The target, a probable bacterial chorismate pyruvate-lyase: MTNWHLATSTMAPWRPWLIHHGSLTRLLSSRFPDFNVRRLRQAFDLPYRDEVAPLGLGGHERALVREVLLRSGSVPLVYAHTVIPSACLRGPWRQLAGLGNQSLGATLFADPRVERFPLAFRRVSRRHPLYLAAAPYLTEPAAALWARRSQFALAGHRLMVTEVFLPSVIRP

The starting binder, a nanobody of 114 residues: QVQLVETGGGLVQPGGSLRLSCTASGFSFSKYVMTWYRQAPGKQRELVAVIWVTGGYTNYTDSVRGRFTISRDNTKNMVYLQMNSLKPEDTAVYYCNVANRDSWGQGTQVTVSS

Predicted structure:
Amino acid sequence: MTNWHLATSTMAPWRPWLIHHGSLTRLLSSRFPDFNVRRLRQAFDLPYRDEVAPLGLGGHERALVREVLLRSGSVPLVYAHTVIPSACLRGPWRQLAGLGNQSLGATLFADPRVERFPLAFRRVSRRHPLYLAAAPYLTEPAAALWARRSQFALAGHRLMVTEVFLPSVIRP
Amino acid sequence: QVQLVETGGGLVQPGGSLRLSCTASGFSFSKYVMTWYRQAPGKQRELVAVIWVTGGYTNYTDSVRGRFTISRDNTKNMVYLQMNSLKPEDTAVYYCNVANRDSWGQGTQVTVSS
């Protein structure tokens, strides 16, 4: 089983996408026609097991979970899974509860007060919840998918964004 | 225009079995990934099973793996969920769905109660 790790030289051909430090939304919209965001779900729910400790949450603590699909036309490119602790929504991140189909990434990178934490990477196997969440949007099954995640902080309040890259990103 | 109709739900005791069916129309069924989701009272809709276009490839959420089997019949535009060894926590409304589309049927209620 792999864990979340720093960038390695062996992530090709995915590496240029995975290590992109700017807005993924801006990158995708510049590379793919008809870029759009489809909200899949936004609700208070339990985070995934591997998200709890990094966010300092209790084992039964709910957070706002936002899931979106980043697309080119109807072609899925990236599945995104965001965890926003309740304390964030009572404070500096409160506008995120109302995003709808708007890009979270555009919001995060528009505010210079937002602190960005280092990216971490892993391959998620068919048993991982991130794989299961992305699976309906795979045209063909894959043994694993590349995922990246990072935390963002505003006034000391952290949220986590996780992105699972689908094969269409490198095989348009 | 996409229509999904789920049937086969019911009341069953723990350890029992049910087979759900979904009739699909309004799209080229054989070209699309099909899924089952479920939604328990007060909870969010969650993925249960996926069946890909290329036959034999499936995946399941961990809580149902080994107990539930998804299958499809492309000649009848149907997807199925065989549910064995049912538990009270499987109680939910079950929905089939066509991947990458935002259309839902009414679902079918499954209740597992002693």

The site centers on a target helix carrying Y131, L132, A135, P136 and Y137. On one side is a loop with R126 and R127, on the other a loop running from L138 to P141, and nearby strands contribute R38, R41, A43 and P76. The nanobody meets this surface with its three CDR loops and part of its framework. Its residues are numbered sequentially along the chain, without an antibody numbering scheme.

All structures and binding changes here are computed predictions, and none has been measured. Each trial makes substitutions in the template, meaning the best design so far.

The first trial is N100→G in CDR3, where the asparagine hydrogen-bonds to the backbone of target S74 and rests against target P76. The predicted interaction with the target suffers. Glycine makes a backbone hydrogen bond to target R38, but the binder's R101 loses its own bond to that residue, and framework Q44 parts from target A43. Removing the side chain probably leaves a gap and loosens the loop. The template keeps N100.

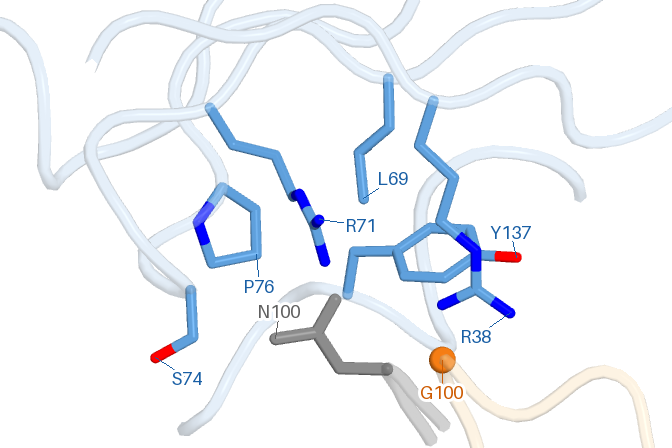
N100→G near target R38, S74 and P76, with the old side chain in gray, the new residue in orange and target residues in blue. Only one of the repeated predictions is pictured each time, with dashes for its possible hydrogen bonds; a bond that most other predictions lack is treated as absent in the text.

Next comes N59→Q in CDR2, at an asparagine that hydrogen-bonds to the backbone of target R126. With this substitution, the target is expected to be held more weakly. Glutamine preserves the bond and adds packing on target L132, while the binder's V33 settles against target T139, so the contacts don't explain the loss. Perhaps the longer, more flexible side chain costs more to hold in place. N59 stays.

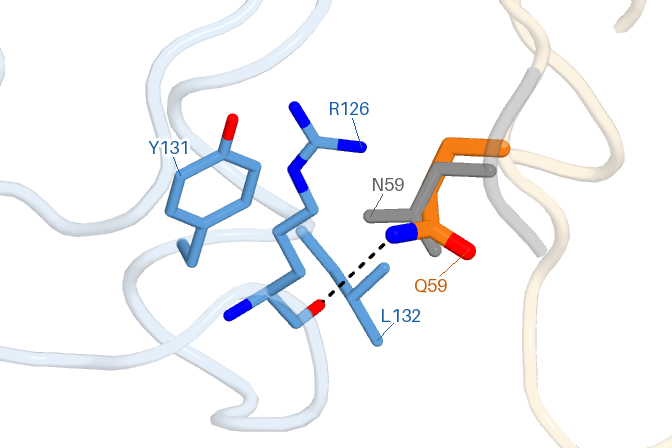
N59→Q with target R126, Y131 and L132.

The third trial, V33→S, moves to CDR1, where the valine only grazes target P136, L138 and T139. Per the model, it probably lowers affinity by a wide margin, and it is dropped. Serine does form a hydrogen bond to the backbone of target L138. That bond apparently cannot make up for losing valine's branched shape, which may fill space or steady the loop.

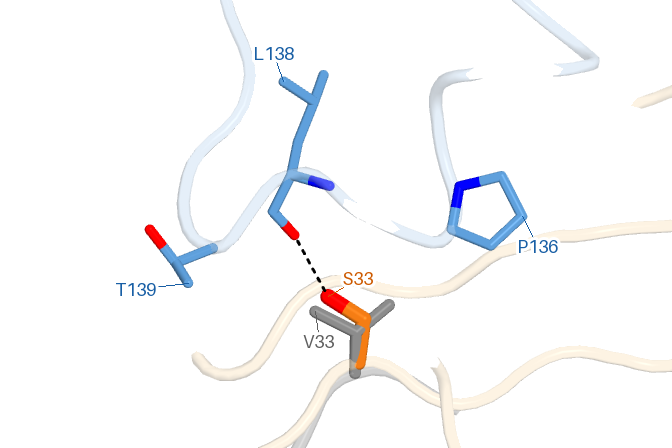
V33→S with target P136, L138 and T139.

W52→L replaces a CDR2 tryptophan that lies against target A135, L138, E140 and P141 and hydrogen-bonds to the L138 backbone. The computed interaction suffers badly, and the model cannot settle on a position for the binder. Leucine is hydrophobic too, but it has neither a broad, flat ring nor a hydrogen-bond donor in its side chain, and this stretch of the target likely needs one or both. The template is unchanged.

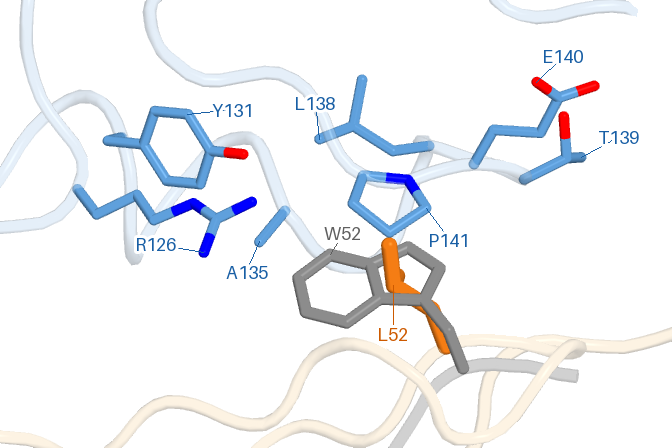
W52→L with target A135 and the loop from L138 to P141.

V33→I adds a single carbon to the valine that sits lightly against target P136, L138 and T139. Should it be adopted, the predicted hold on the target would be far weaker, so valine remains. There is no reliable modelled complex to inspect. Taken with the serine result, this suggests a closely fitted spot where light contact does not mean spare room.

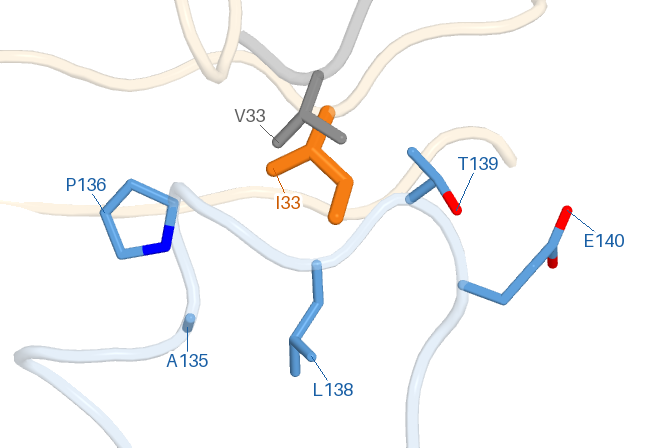
V33→I with target A135, P136, L138, T139 and E140.

T54→S removes a methyl group from a CDR2 residue that has no lasting contact with the target. According to the model, this probably boosts affinity. Serine makes no lasting contact either, and elsewhere the binder's N100 loses its packing on target P76, so the interface offers no explanation. An effect on the shape of CDR2 is one possibility. S54 enters the template.

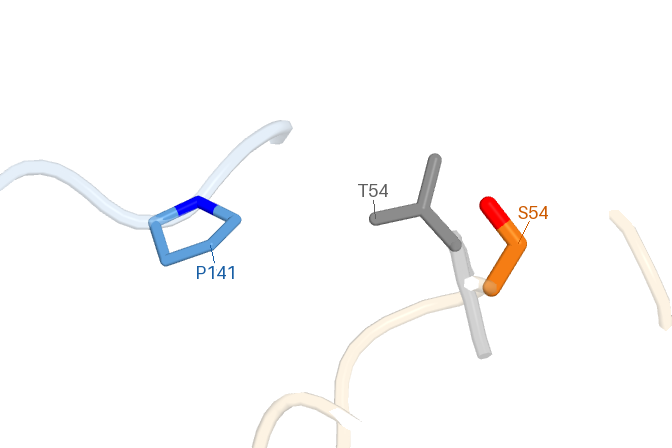
T54→S with target P141.

The seventh trial repeats W52→L, now with S54 present and the tryptophan still spanning target A135, L138, E140 and P141. The predicted interaction again suffers heavily, with no dependable placement of the binder. Serine two residues away evidently does not relieve the apparent need for a ring here, and W52 is retained.

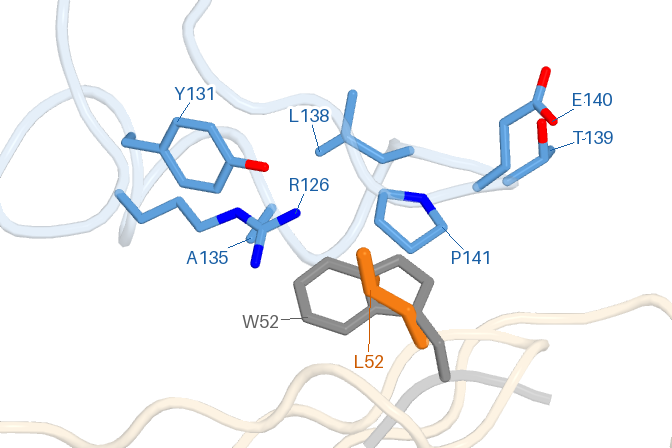
W52→L on the S54 template, with target A135, L138, E140 and P141.

N59→S shortens the side chain that bonds to the backbone of target R126. This variant is expected to hold the target much more weakly. Serine merely brushes target R126, Y131 and L132, the hydrogen bond is gone, and framework D62 loses its salt bridge to target R127. Serine seems too short to secure this edge of the interface. Since the longer glutamine also fares worse, asparagine looks like the best-matched length, and it stays.

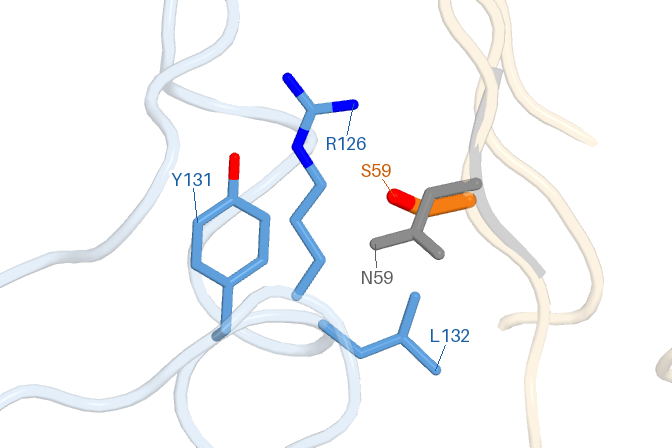
N59→S with target R126, Y131 and L132.

N100→V returns to CDR3, where the asparagine in the current template only skims target R38, P76 and Y137. The model indicates that affinity probably rises. Valine packs against target Y137, and the binder's D102 now packs on target R38. A compact hydrophobic side chain plausibly suits the tyrosine ring better than a loosely engaged amide, and it supplies bulk that glycine lacks. V100 joins S54 in the template.

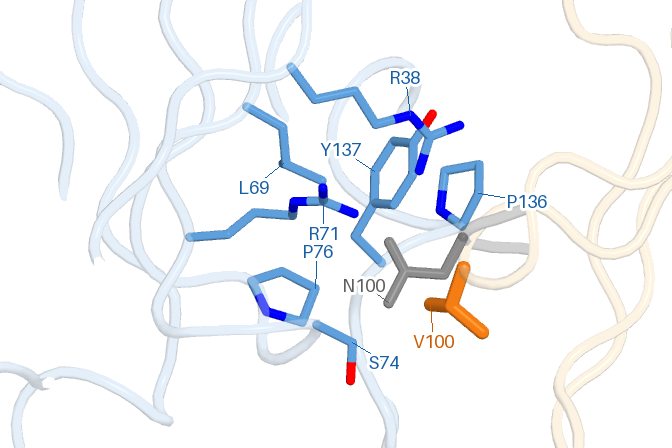
N100→V with target R38, P76 and Y137.

The tenth trial combines V33→L, T35→D, V50→I and Y57→W. In the template, V33 grazes target P136, L138 and T139, T35 packs on P136, V50 lightly touches A135 and P136, and Y57 rests on P141. The modelled interaction suffers greatly, and no trustworthy complex emerges. Enlarging three side chains while putting a charge beside the nonpolar P136 could well spoil the fit, but no single substitution can be blamed. None is kept.

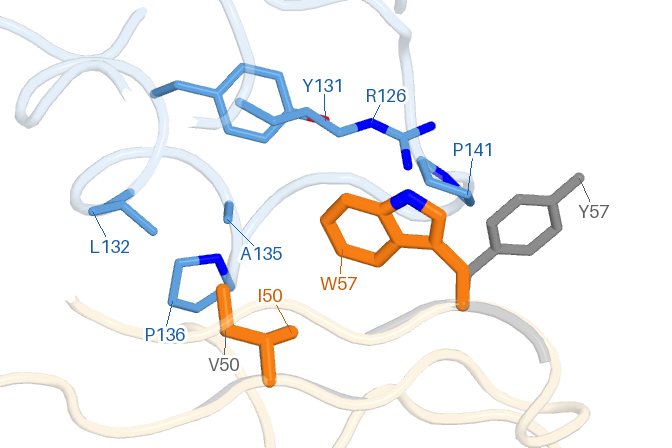
Y57→W and V50→I, laid onto the earlier design's pose, with target R126, A135, P136 and P141.

V33→T swaps one methyl group for a hydroxyl at the valine bordering target P136, L138 and T139. The prediction is that the target would be held about equally tightly. Threonine packs on P136 and hydrogen-bonds to the L138 backbone, while the binder's W52 gains packing on target Y131 and T139 and a bond to the A135 backbone. These additions bring no clear gain, so the template keeps valine. Serine makes the same bond to L138 yet does far worse, which points to valine-like size and branching as what matters.

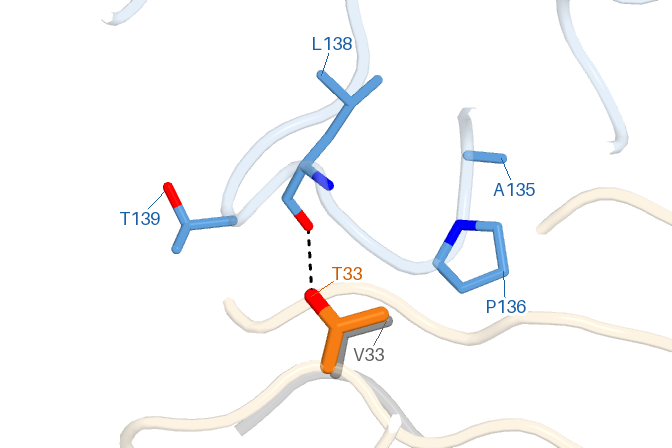
V33→T with target A135, P136, L138 and T139.

Y57→F takes the hydroxyl off the CDR2 tyrosine lying against target P141. Per the model, this probably does little to alter affinity. Phenylalanine rests on the same proline, suggesting that the hydroxyl contributes little. Y57 remains in the template.

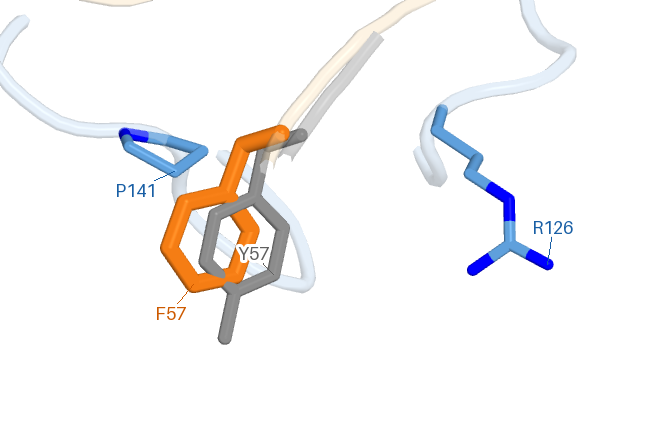
Y57→F with target R126 and P141.

Another trial makes V33→E, T35→N, Y57→F and D102→S together. V33 and T35 sit by target P136, Y57 lies on P141, and D102 both packs against R38 and forms a salt bridge with it. The computed interaction suffers severely, leaving the binder's position uncertain, and the set is discarded. Y57→F is neutral alone, so suspicion falls on the other three. A long, charged residue at the snug position 33, an amide against P136 and the removal of R38's charge partner are all plausible causes.

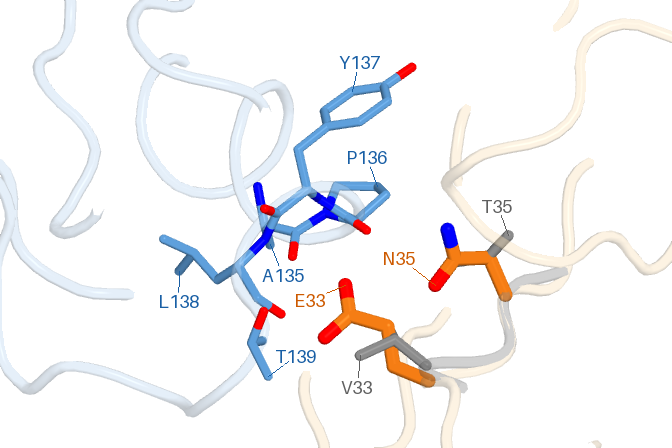
V33→E and T35→N, laid onto the earlier design's pose, with the target stretch from A135 to T139.

Next are W52→Y, N59→K, V100→S and D102→E. The outgoing residues respectively cover target A135 and the adjoining loop, bond to the R126 backbone, pack on Y137 and pair with R38. With all four adopted, the expected grip on the target is far weaker, and the model finds no convincing arrangement for the complex. Lysine would bring positive charge near target R126 and R127, and serine would offer Y137 little hydrophobic surface, though the effects cannot be separated. The template stands.

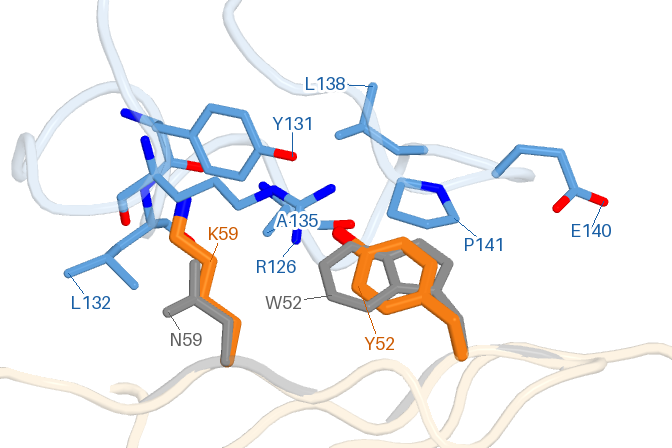
W52→Y and N59→K, laid onto the earlier design's pose, with target R126, A135, L138 and P141.

The fifteenth trial brings together W52→Y, V53→A, Y57→G and R101→L. W52 lies across target A135, L138, E140 and P141, and Y57 touches P141, while V53 and R101 have no persistent contact with the target. The model says this combination probably boosts affinity. Y52 hydrogen-bonds to the backbone of target A135 and packs along L138, T139, E140 and P141, and the binder's V33 now packs on T139. A53, G57 and L101 make no lasting contacts.

Tyrosine offers the ring and donor that leucine lacks, and smaller neighbors may help it settle, but no substitution can be credited alone. The result does show that Y52 can be accommodated and that a ring at 57 is dispensable in this setting. All four are carried forward.

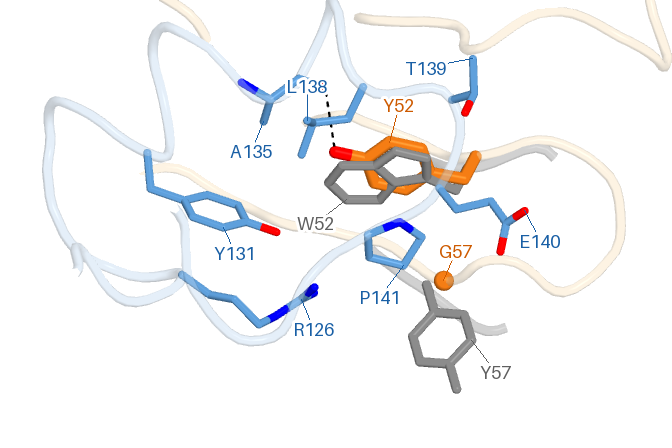
W52→Y and Y57→G with target A135 and the loop from L138 to P141.

This variant is the best design overall, carrying W52→Y, V53→A, T54→S, Y57→G, N100→V and R101→L. It is predicted to bind far better than the starting nanobody, and its interface is modelled with confidence.

The final sequence: QVQLVETGGGLVQPGGSLRLSCTASGFSFSKYVMTWYRQAPGKQRELVAVIYASGGGTNYTDSVRGRFTISRDNTKNMVYLQMNSLKPEDTAVYYCNVAVLDSWGQGTQVTVSS

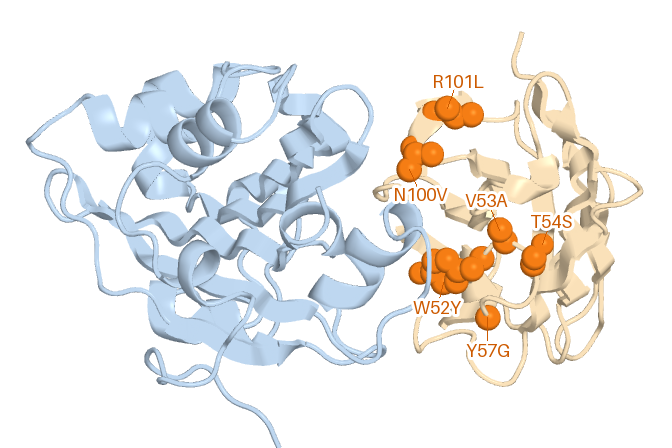
The whole final complex, with the target in pale blue, the binder in pale orange and side chains that differ from the start as orange spheres.

For this target, the predictions favor compact, uncharged side chains around the helix: binder T35, V50 and A99 against target P136, L47 against L132, and a small hydrophobic residue such as V100 against Y137. The target's L138 to P141 loop is best met by an aromatic hydrogen-bond donor at binder position 52, either tryptophan or, with the accompanying substitutions, tyrosine. Beside it, position 33 favors the size and branching of valine or threonine. At the edges, asparagine at 59 reaches the backbone of target R126, and binder D62 and D102 pair with target R127 and R38, although neither aspartate is tested alone.

The predictions argue against leucine at 52, serine or isoleucine at 33, a longer or shorter side chain at 59 and glycine at 100. Combinations that add bulk or charge around target P136 also fare poorly. Extra contacts do not guarantee better predicted binding, and small changes in CDR2 can help even where they do not touch the target.